Biochemist: How can a small protein cover a patch of exposed hydrophobic side chains while accommodating the charges around it? That is the problem at this largely helical site on an aspartate/glutamate racemase family protein from Maribacter.

The target sequence is: MTRVGVLGTTGTILAKVYPEVLSKYGIEVIQPSEDIQDLFVHPSIYDTRYGIKAFSNPVHQKAKENLSMAATYLSRKGAQAVILGCTEIPLAIQYEKIENSLIIDATTVLASALIRESKKMEQLV

The starting minibinder, 86 residues long, is: MKKLELTFVDVYEKKAKIALKHLSKKGDPTEDFKEFLKTLKKAKKKLGKKSSKKSKKEEAKEMIKEIKSHLKFFNENYPGIPVFNQ

Backbone model:
């Protein structure tokens, strides 16, 4: 059975977007606990002193550390992969693995898949 | 994996539908999210079918540009939507 963690905006987490969608594909989703979301994930995006929306070039070290802590939490809860479920978090998490878990950027996966389907026609020549 | 790509299309569809419901309750314009849903439906159809035609490369690139453009536009212009202000 595939188990994945997700990091995303609080609105996405509270709406259960990933659990409800991915369960239809037999994928179990682990979301941050309320405390992890409120203390580590949400502020890393939105806090005016260090959040990615305020400081993104470069991303503030506190945002990087807190998001890595949240990713580690999900990995230790048994996630085989951690999905970066918003466009800001990949700026802070630019590595491909955390402990024994893969890091997956949702937007990159979709873009690669659409390009890959196109290239099958070209590459066959 | 084909499953994973389809799951992300379905995730964006769910976000767009939640956004539509939120905007409709407030009486706000919904056209941008309706257009995004059309773009996602096209992408889902393409990912669910075997690719067979050369022109599909240009269509795929255009779909990716449309999806990215919608996401950027939502991030910049809809800060109050819980599932889309990334």
């Amino acid at each position: 059975m595939t188990r994945v963690g997700v990091l995303g905006t609080t609105g996405t987490i509270l709406a259960k977007v990933y659990p409800e969608v991915l369960s239809k594909y037999g994928i179990e989703v682990i979301q941050p606990s309320e405390d992890i979301q409120d203390l580590f994930v949400h502020p890393s995006i939105y806090d005016t002193r260090y959040g990615i929306k305020a400081f993104s070039n470069p991303v503030h070290q506190k945002a990087k550390e807190n998001l890595s802590m949240a990713a580690t939490y999900l990995s230790r809860k048994g996630a085989q992969a951690v999905i970066l479920g918003c466009t800001e978090i990949p700026l802070a998490i630019q590595y491909e693995k955390i402990e024994n878990s893969l890091i997956i950027d949702a937007t990159t996966v979709l873009a690669s898949a659409l390009i890959r389907e196109s290239k099958k026609m070209e590459q066959l020549v | 994996m084909k499953k994973l790509e389809l799951t992300f299309v379905d995730v964006y569809e769910k976000k767009a539908k939640i956004a539509l419901k939120h905007l409709s309750k407030k009486g706000d314009p919904t056209e941008d999210f309706k257009e995004f849903l059309k773009t996602l439906k096209k992408a889902k159809k393409k990912l669910g079918k075997k690719s067979s035609k050369k022109s599909k490369k240009e269509e795929a690139k255009e779909m990716i540009k449309e999806i990215k453009s919608h996401l950027k536009f939502f991030n910049e212009n809809y800060p109050g939507i819980p599932v889309f202000n990334q």

Structural biologist: The binder's first helix lies across target Y18, Y25 and L110, with salt bridges to target E20 and R116, while its second and third helices meet target L114. All structures and binding outcomes here are computed, with no experiment behind them.

Biochemist: What happens with binder mutations V11A, in the first helix, and P82I, in the tail loop?

Structural biologist: Computed binding goes down. V11 sits against target V17, Y18 and V21, whereas P82 only grazes the target. Alanine may leave that hydrophobic patch underfilled, but the design has no reliable pose, and either mutation could be responsible.

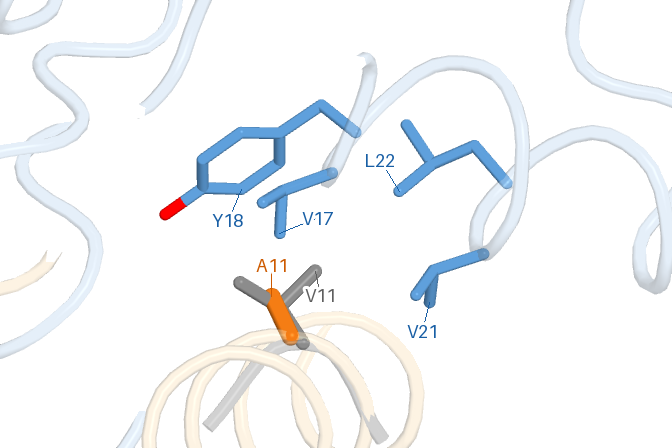
Binder V11A near target V17, Y18, V21 and L22, with the old side chain gray, the new one orange and target residues blue. In every panel, a dashed line is a polar contact in that particular model; the text goes by what most predictions agree on, which may be fewer bonds.

Biochemist: And D10G alone, in the first helix?

Structural biologist: It gives a predicted loss. D10 touches and hydrogen-bonds to target Y25. The new placement is uncertain, but glycine removes that side chain and may also loosen the helix.

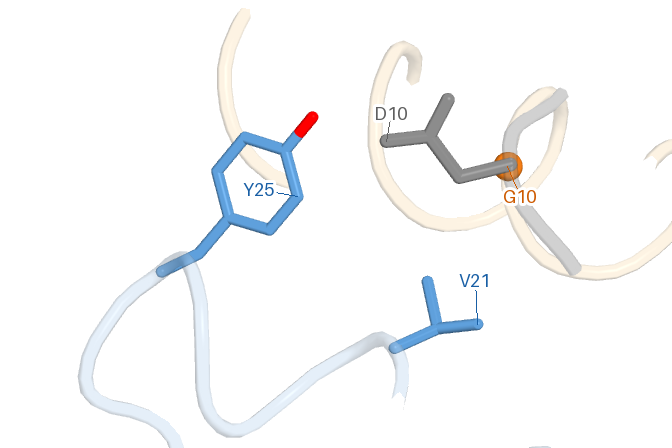
Binder D10G beside target V21 and Y25.

Biochemist: What about T7A in that helix, with G80D in the tail?

Structural biologist: This design is predicted to bind more tightly and becomes the baseline. Alanine keeps threonine's contacts with target L22 and Y25, perhaps suiting that greasy surface without a hydroxyl. Position 80 makes no lasting contact either way. Binder K15 and N75 gain hydrogen bonds to target T12 and E88, respectively, though neither mutation can take sole credit.

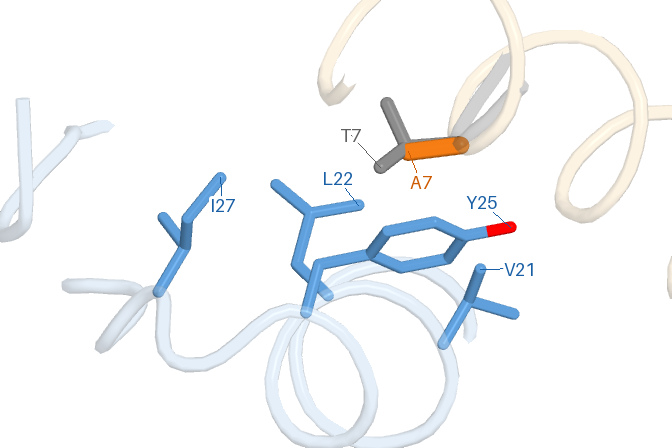
Binder T7A among target V21, L22, Y25 and I27.

Biochemist: How does L4F, early in the first helix, fare?

Structural biologist: It is expected to be a weaker binder. Leucine touches target I104, and phenylalanine also reaches target M1 and I27. However, binder F8 loses its own contact with I104, suggesting that the added ring displaces a useful neighbor.

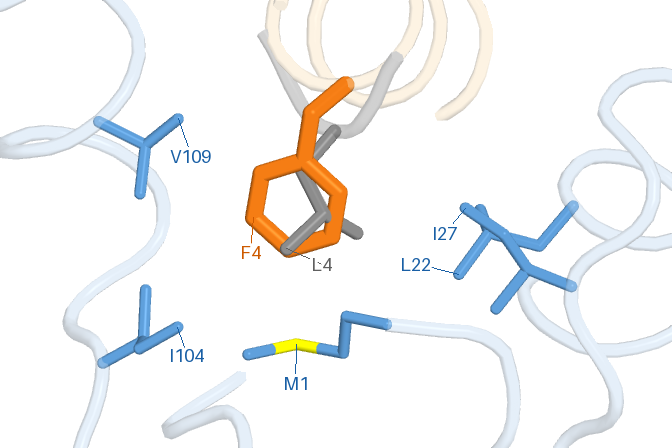
Binder L4F with target M1, I27 and I104.

Biochemist: Suppose the second helix takes A43R and the tail V83F?

Structural biologist: Computed binding falls sharply. In the baseline, A43 rests on target L114 and the V83 backbone hydrogen-bonds to target T12. Both replacements add bulk, and arginine brings charge beside a leucine, but without a dependable pose these are only possible causes.

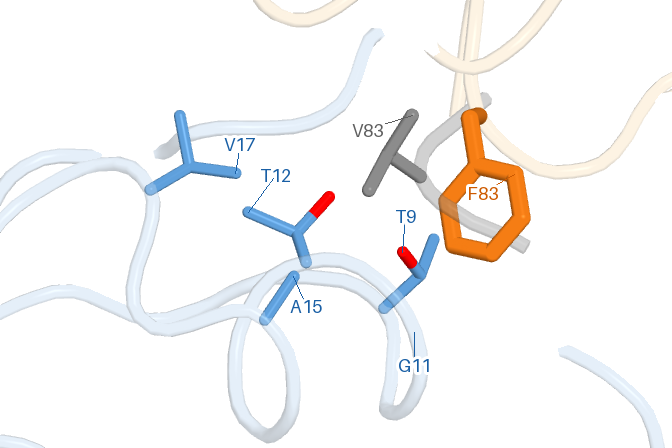
Binder V83F near target G11, T12 and V17.

Biochemist: What do K3M and V11M do in the first helix?

Structural biologist: They bring a large predicted loss. M3 still touches target Y25 but lacks lysine's hydrogen bond to its backbone. M11 keeps target V17 and Y18 while losing V21, and binder A7 parts from target L22. Compact valine may fit best at 11, although both substitutions there come with another mutation.

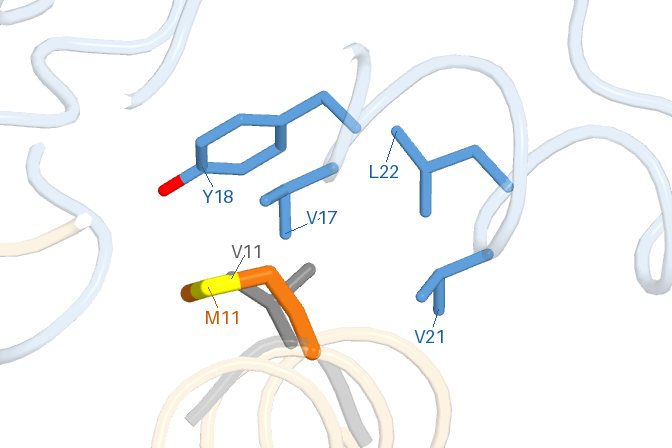
Binder V11M facing target V17, Y18, V21 and L22.

Biochemist: And M1A, at the binder's amino terminus?

Structural biologist: Computed binding is essentially unchanged, so the baseline stays. Neither residue holds a contact with the target.

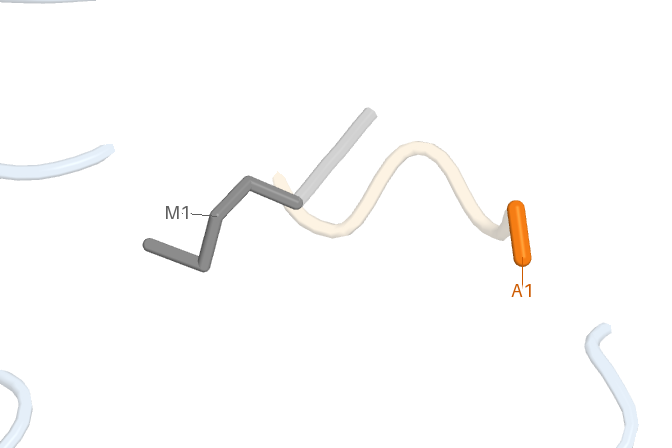
Binder M1A, with the old binder laid onto the new pose and no target residue close enough to draw.

Biochemist: What comes of F8Y in the first helix plus K68N in the third?

Structural biologist: The design is predicted to bind more weakly. F8 nestles among target Y18, I83, I104, A106 and V109. Tyrosine loses Y18, perhaps because its hydroxyl suits this nonpolar pocket poorly. N68 only brushes target T107, where lysine rests, and binder N75 loses its bond to target E88, so the cause may be shared.

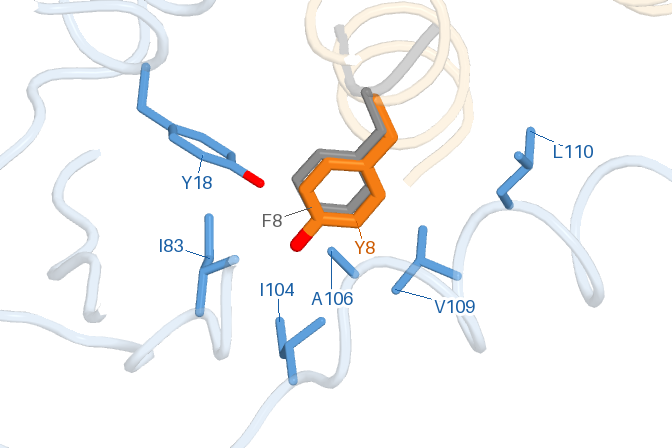
Binder F8Y among target Y18, I83, I104, A106 and V109.

Biochemist: And F8L, with N85L in the tail?

Structural biologist: Computed binding drops. L8 stays in the pocket but no longer reaches target I104, while position 85 loses its backbone hydrogen bond to target Y46. Phenylalanine plausibly fills the pocket better than either replacement, though neither is tested alone.

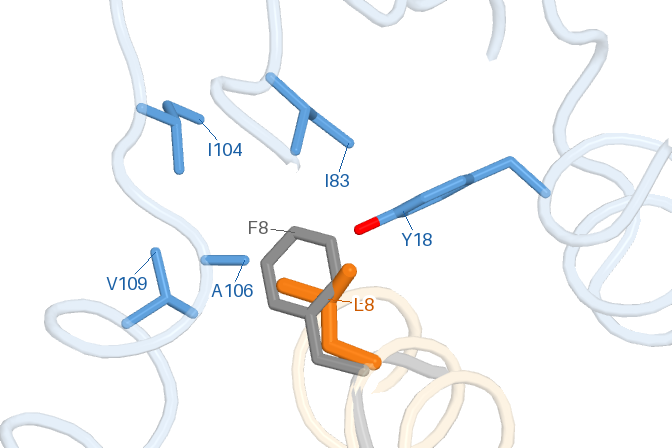
Binder F8L with target Y18, I83, I104, A106 and V109.

Biochemist: How about L6F and A43Q, in the first and second helices?

Structural biologist: This is expected to be a much weaker binder. L6 contacts target Y25 and A43 target L114, but their replacements cannot be placed with confidence. Both larger residues at 43 accompany steep predicted losses, hinting at limited room.

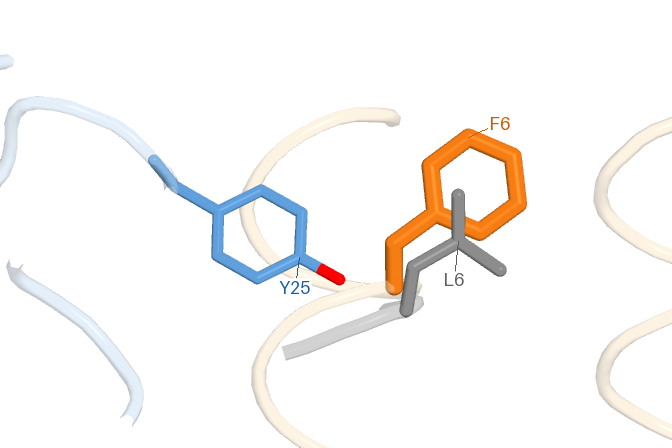
Binder L6F beside target Y25.

Biochemist: What follows from I18W in the first helix and M63F in the third?

Structural biologist: Computed binding goes far down. I18 skims target A15 and V17, and M63 leans on target L114. Rigid rings might crowd these spots, but there is no trustworthy pose to confirm it.

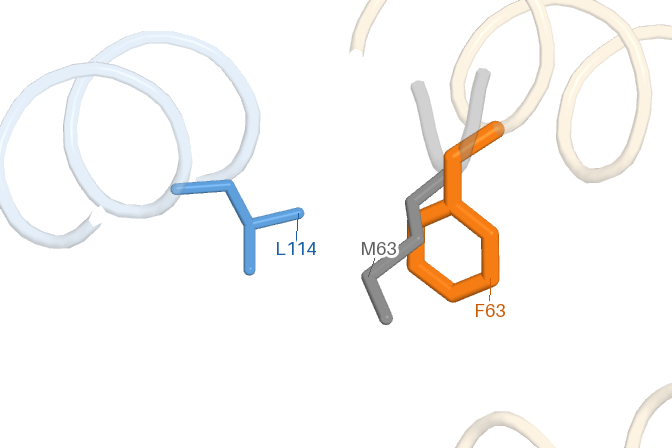
Binder M63F near target L114, with the variant laid onto the earlier design's pose.

Biochemist: And K57V, in the third helix?

Structural biologist: That is a predicted gain, and it carries forward. Lysine hardly engages target S118 and E122, whereas valine settles against both and target K119. The backbone of binder K56 also hydrogen-bonds to S118. A short, uncharged side chain probably sits more comfortably beside the target's lysine.

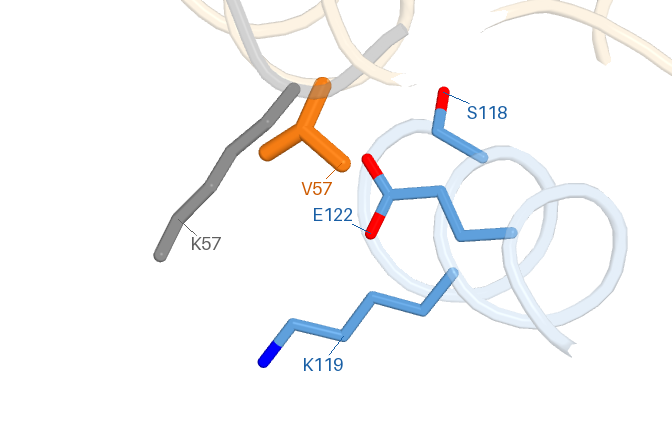
Binder K57V beside target S118, K119 and E122.

Biochemist: What about F74W, further along that helix?

Structural biologist: It is predicted to bind more weakly. Neither ring contacts the target consistently. Binder P82 loses a backbone hydrogen bond to target T9, but the contacts do not explain why.

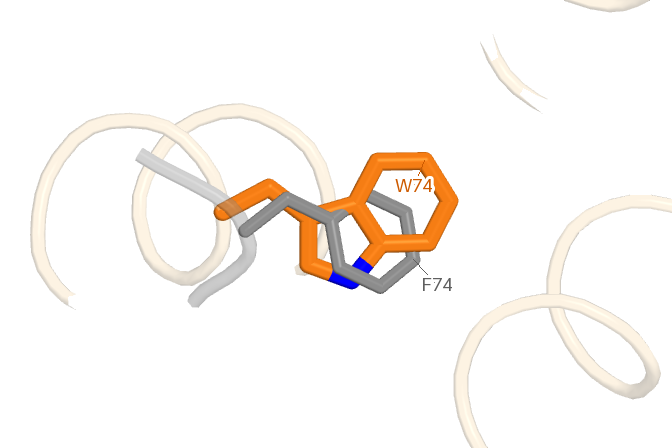
Binder F74W, with no target residue near enough to draw.

Biochemist: How does K46L in the second helix do?

Structural biologist: Computed binding goes up, making this the baseline. Lysine contacts target L114, while leucine also covers target E117 and S118. The broader packing apparently outweighs the loss of binder K56's hydrogen bond and the approach of binder K49 to the like-charged target K120.

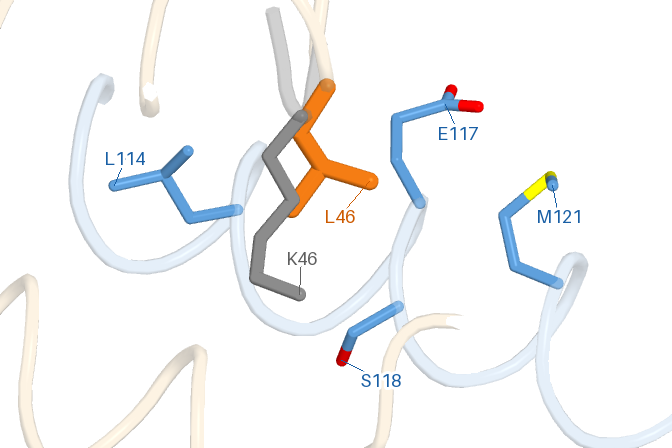
Binder K46L along target L114, E117, S118 and M121.

Biochemist: What happens with I64G and L71Q, both in the third helix?

Structural biologist: The predicted loss is large. I64 lies against target A111, L114 and I115, while glycine merely grazes the first two. Q71 retains leucine's contact with target T87. Binder L46 and V57 shift toward target M121 and away from S118 and K119, respectively, so the pair may disturb how the helices sit.

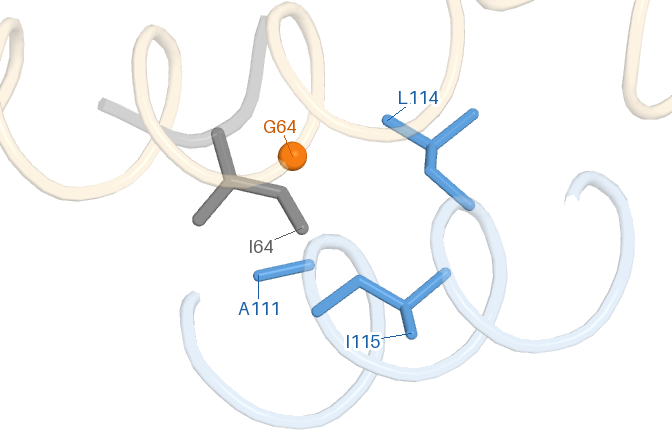
Binder I64G opposite target A111, L114 and I115.

Biochemist: And I64G with S55I, in the loop before that helix?

Structural biologist: This is expected to be a stronger binder, and both mutations stay. Glycine gives up the same packing, and I55, like serine, only skims target S118 and M121. Elsewhere, binder K54 reaches target M121, binder I67 meets target L110, and binder N75's backbone bonds to target K53, although binder Y12 loses its bond to target T107. The preceding loss may therefore stem from L71Q, or S55I may compensate here. Glycine's own effect is unresolved.

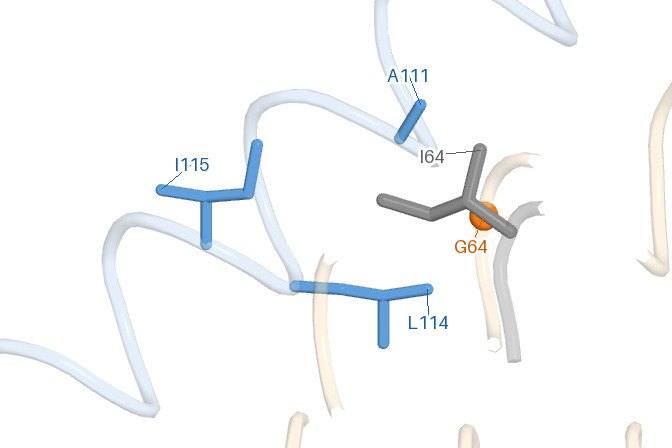
Binder I64G near target A111, L114 and I115.

Biochemist: What do V57D and N75D do in the third helix?

Structural biologist: Computed binding goes down. D57 hydrogen-bonds to target S118 in place of valine's packing and still touches target K119. D75 keeps the bond to target T87 but loses those to K53 and E88. Its negative charge now sits near E88, so repulsion probably contributes.

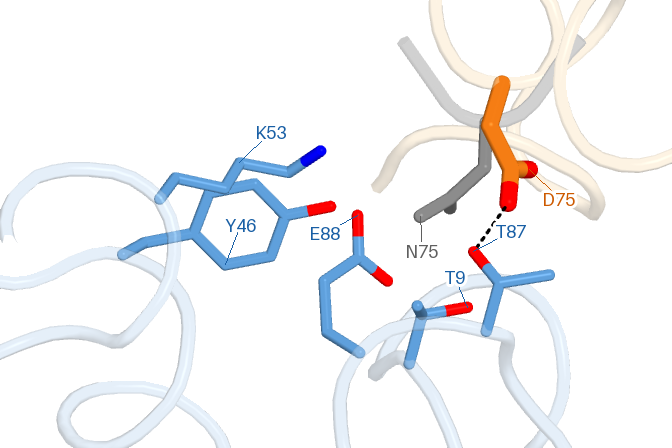
Binder N75D near target K53, T87 and E88.

Biochemist: Which design comes out best overall?

Structural biologist: The one carrying T7A, K46L, S55I, K57V, I64G and G80D. It is predicted to bind far more tightly than the start, with a confidently modelled interface.

Its sequence is: MKKLELAFVDVYEKKAKIALKHLSKKGDPTEDFKEFLKTLKKAKKLLGKKSSKKIKVEEAKEMGKEIKSHLKFFNENYPDIPVFNQ

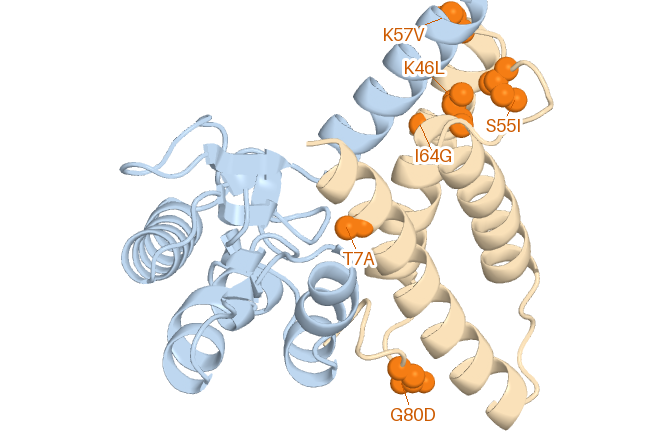
The final complex, with the target pale blue, the binder pale orange and side chains that differ from the start as orange spheres.

Biochemist: So what does this target want from a binder?

Structural biologist: The predictions favor a closely fitted hydrophobic face on the first helix: small A7 against target L22 and Y25, F8 in the nonpolar pocket, and compact V11 by target V21. Polar partners border it, with D10 bonding to target Y25, and E5 and K14 pairing with target R116 and E20.

The clearest predicted gains come from replacing lysines with aliphatic L46 and V57 along the target helix bearing L114 and S118. Binder position 43 seems best kept small, and 75 neutral and able to hydrogen-bond. The predictions discourage glycine at 10, extra bulk at 4 or 74 and, less certainly because those mutations come in pairs, larger residues at 6, 18, 63 or 83, glutamine at 71, and negative charge beside target E88.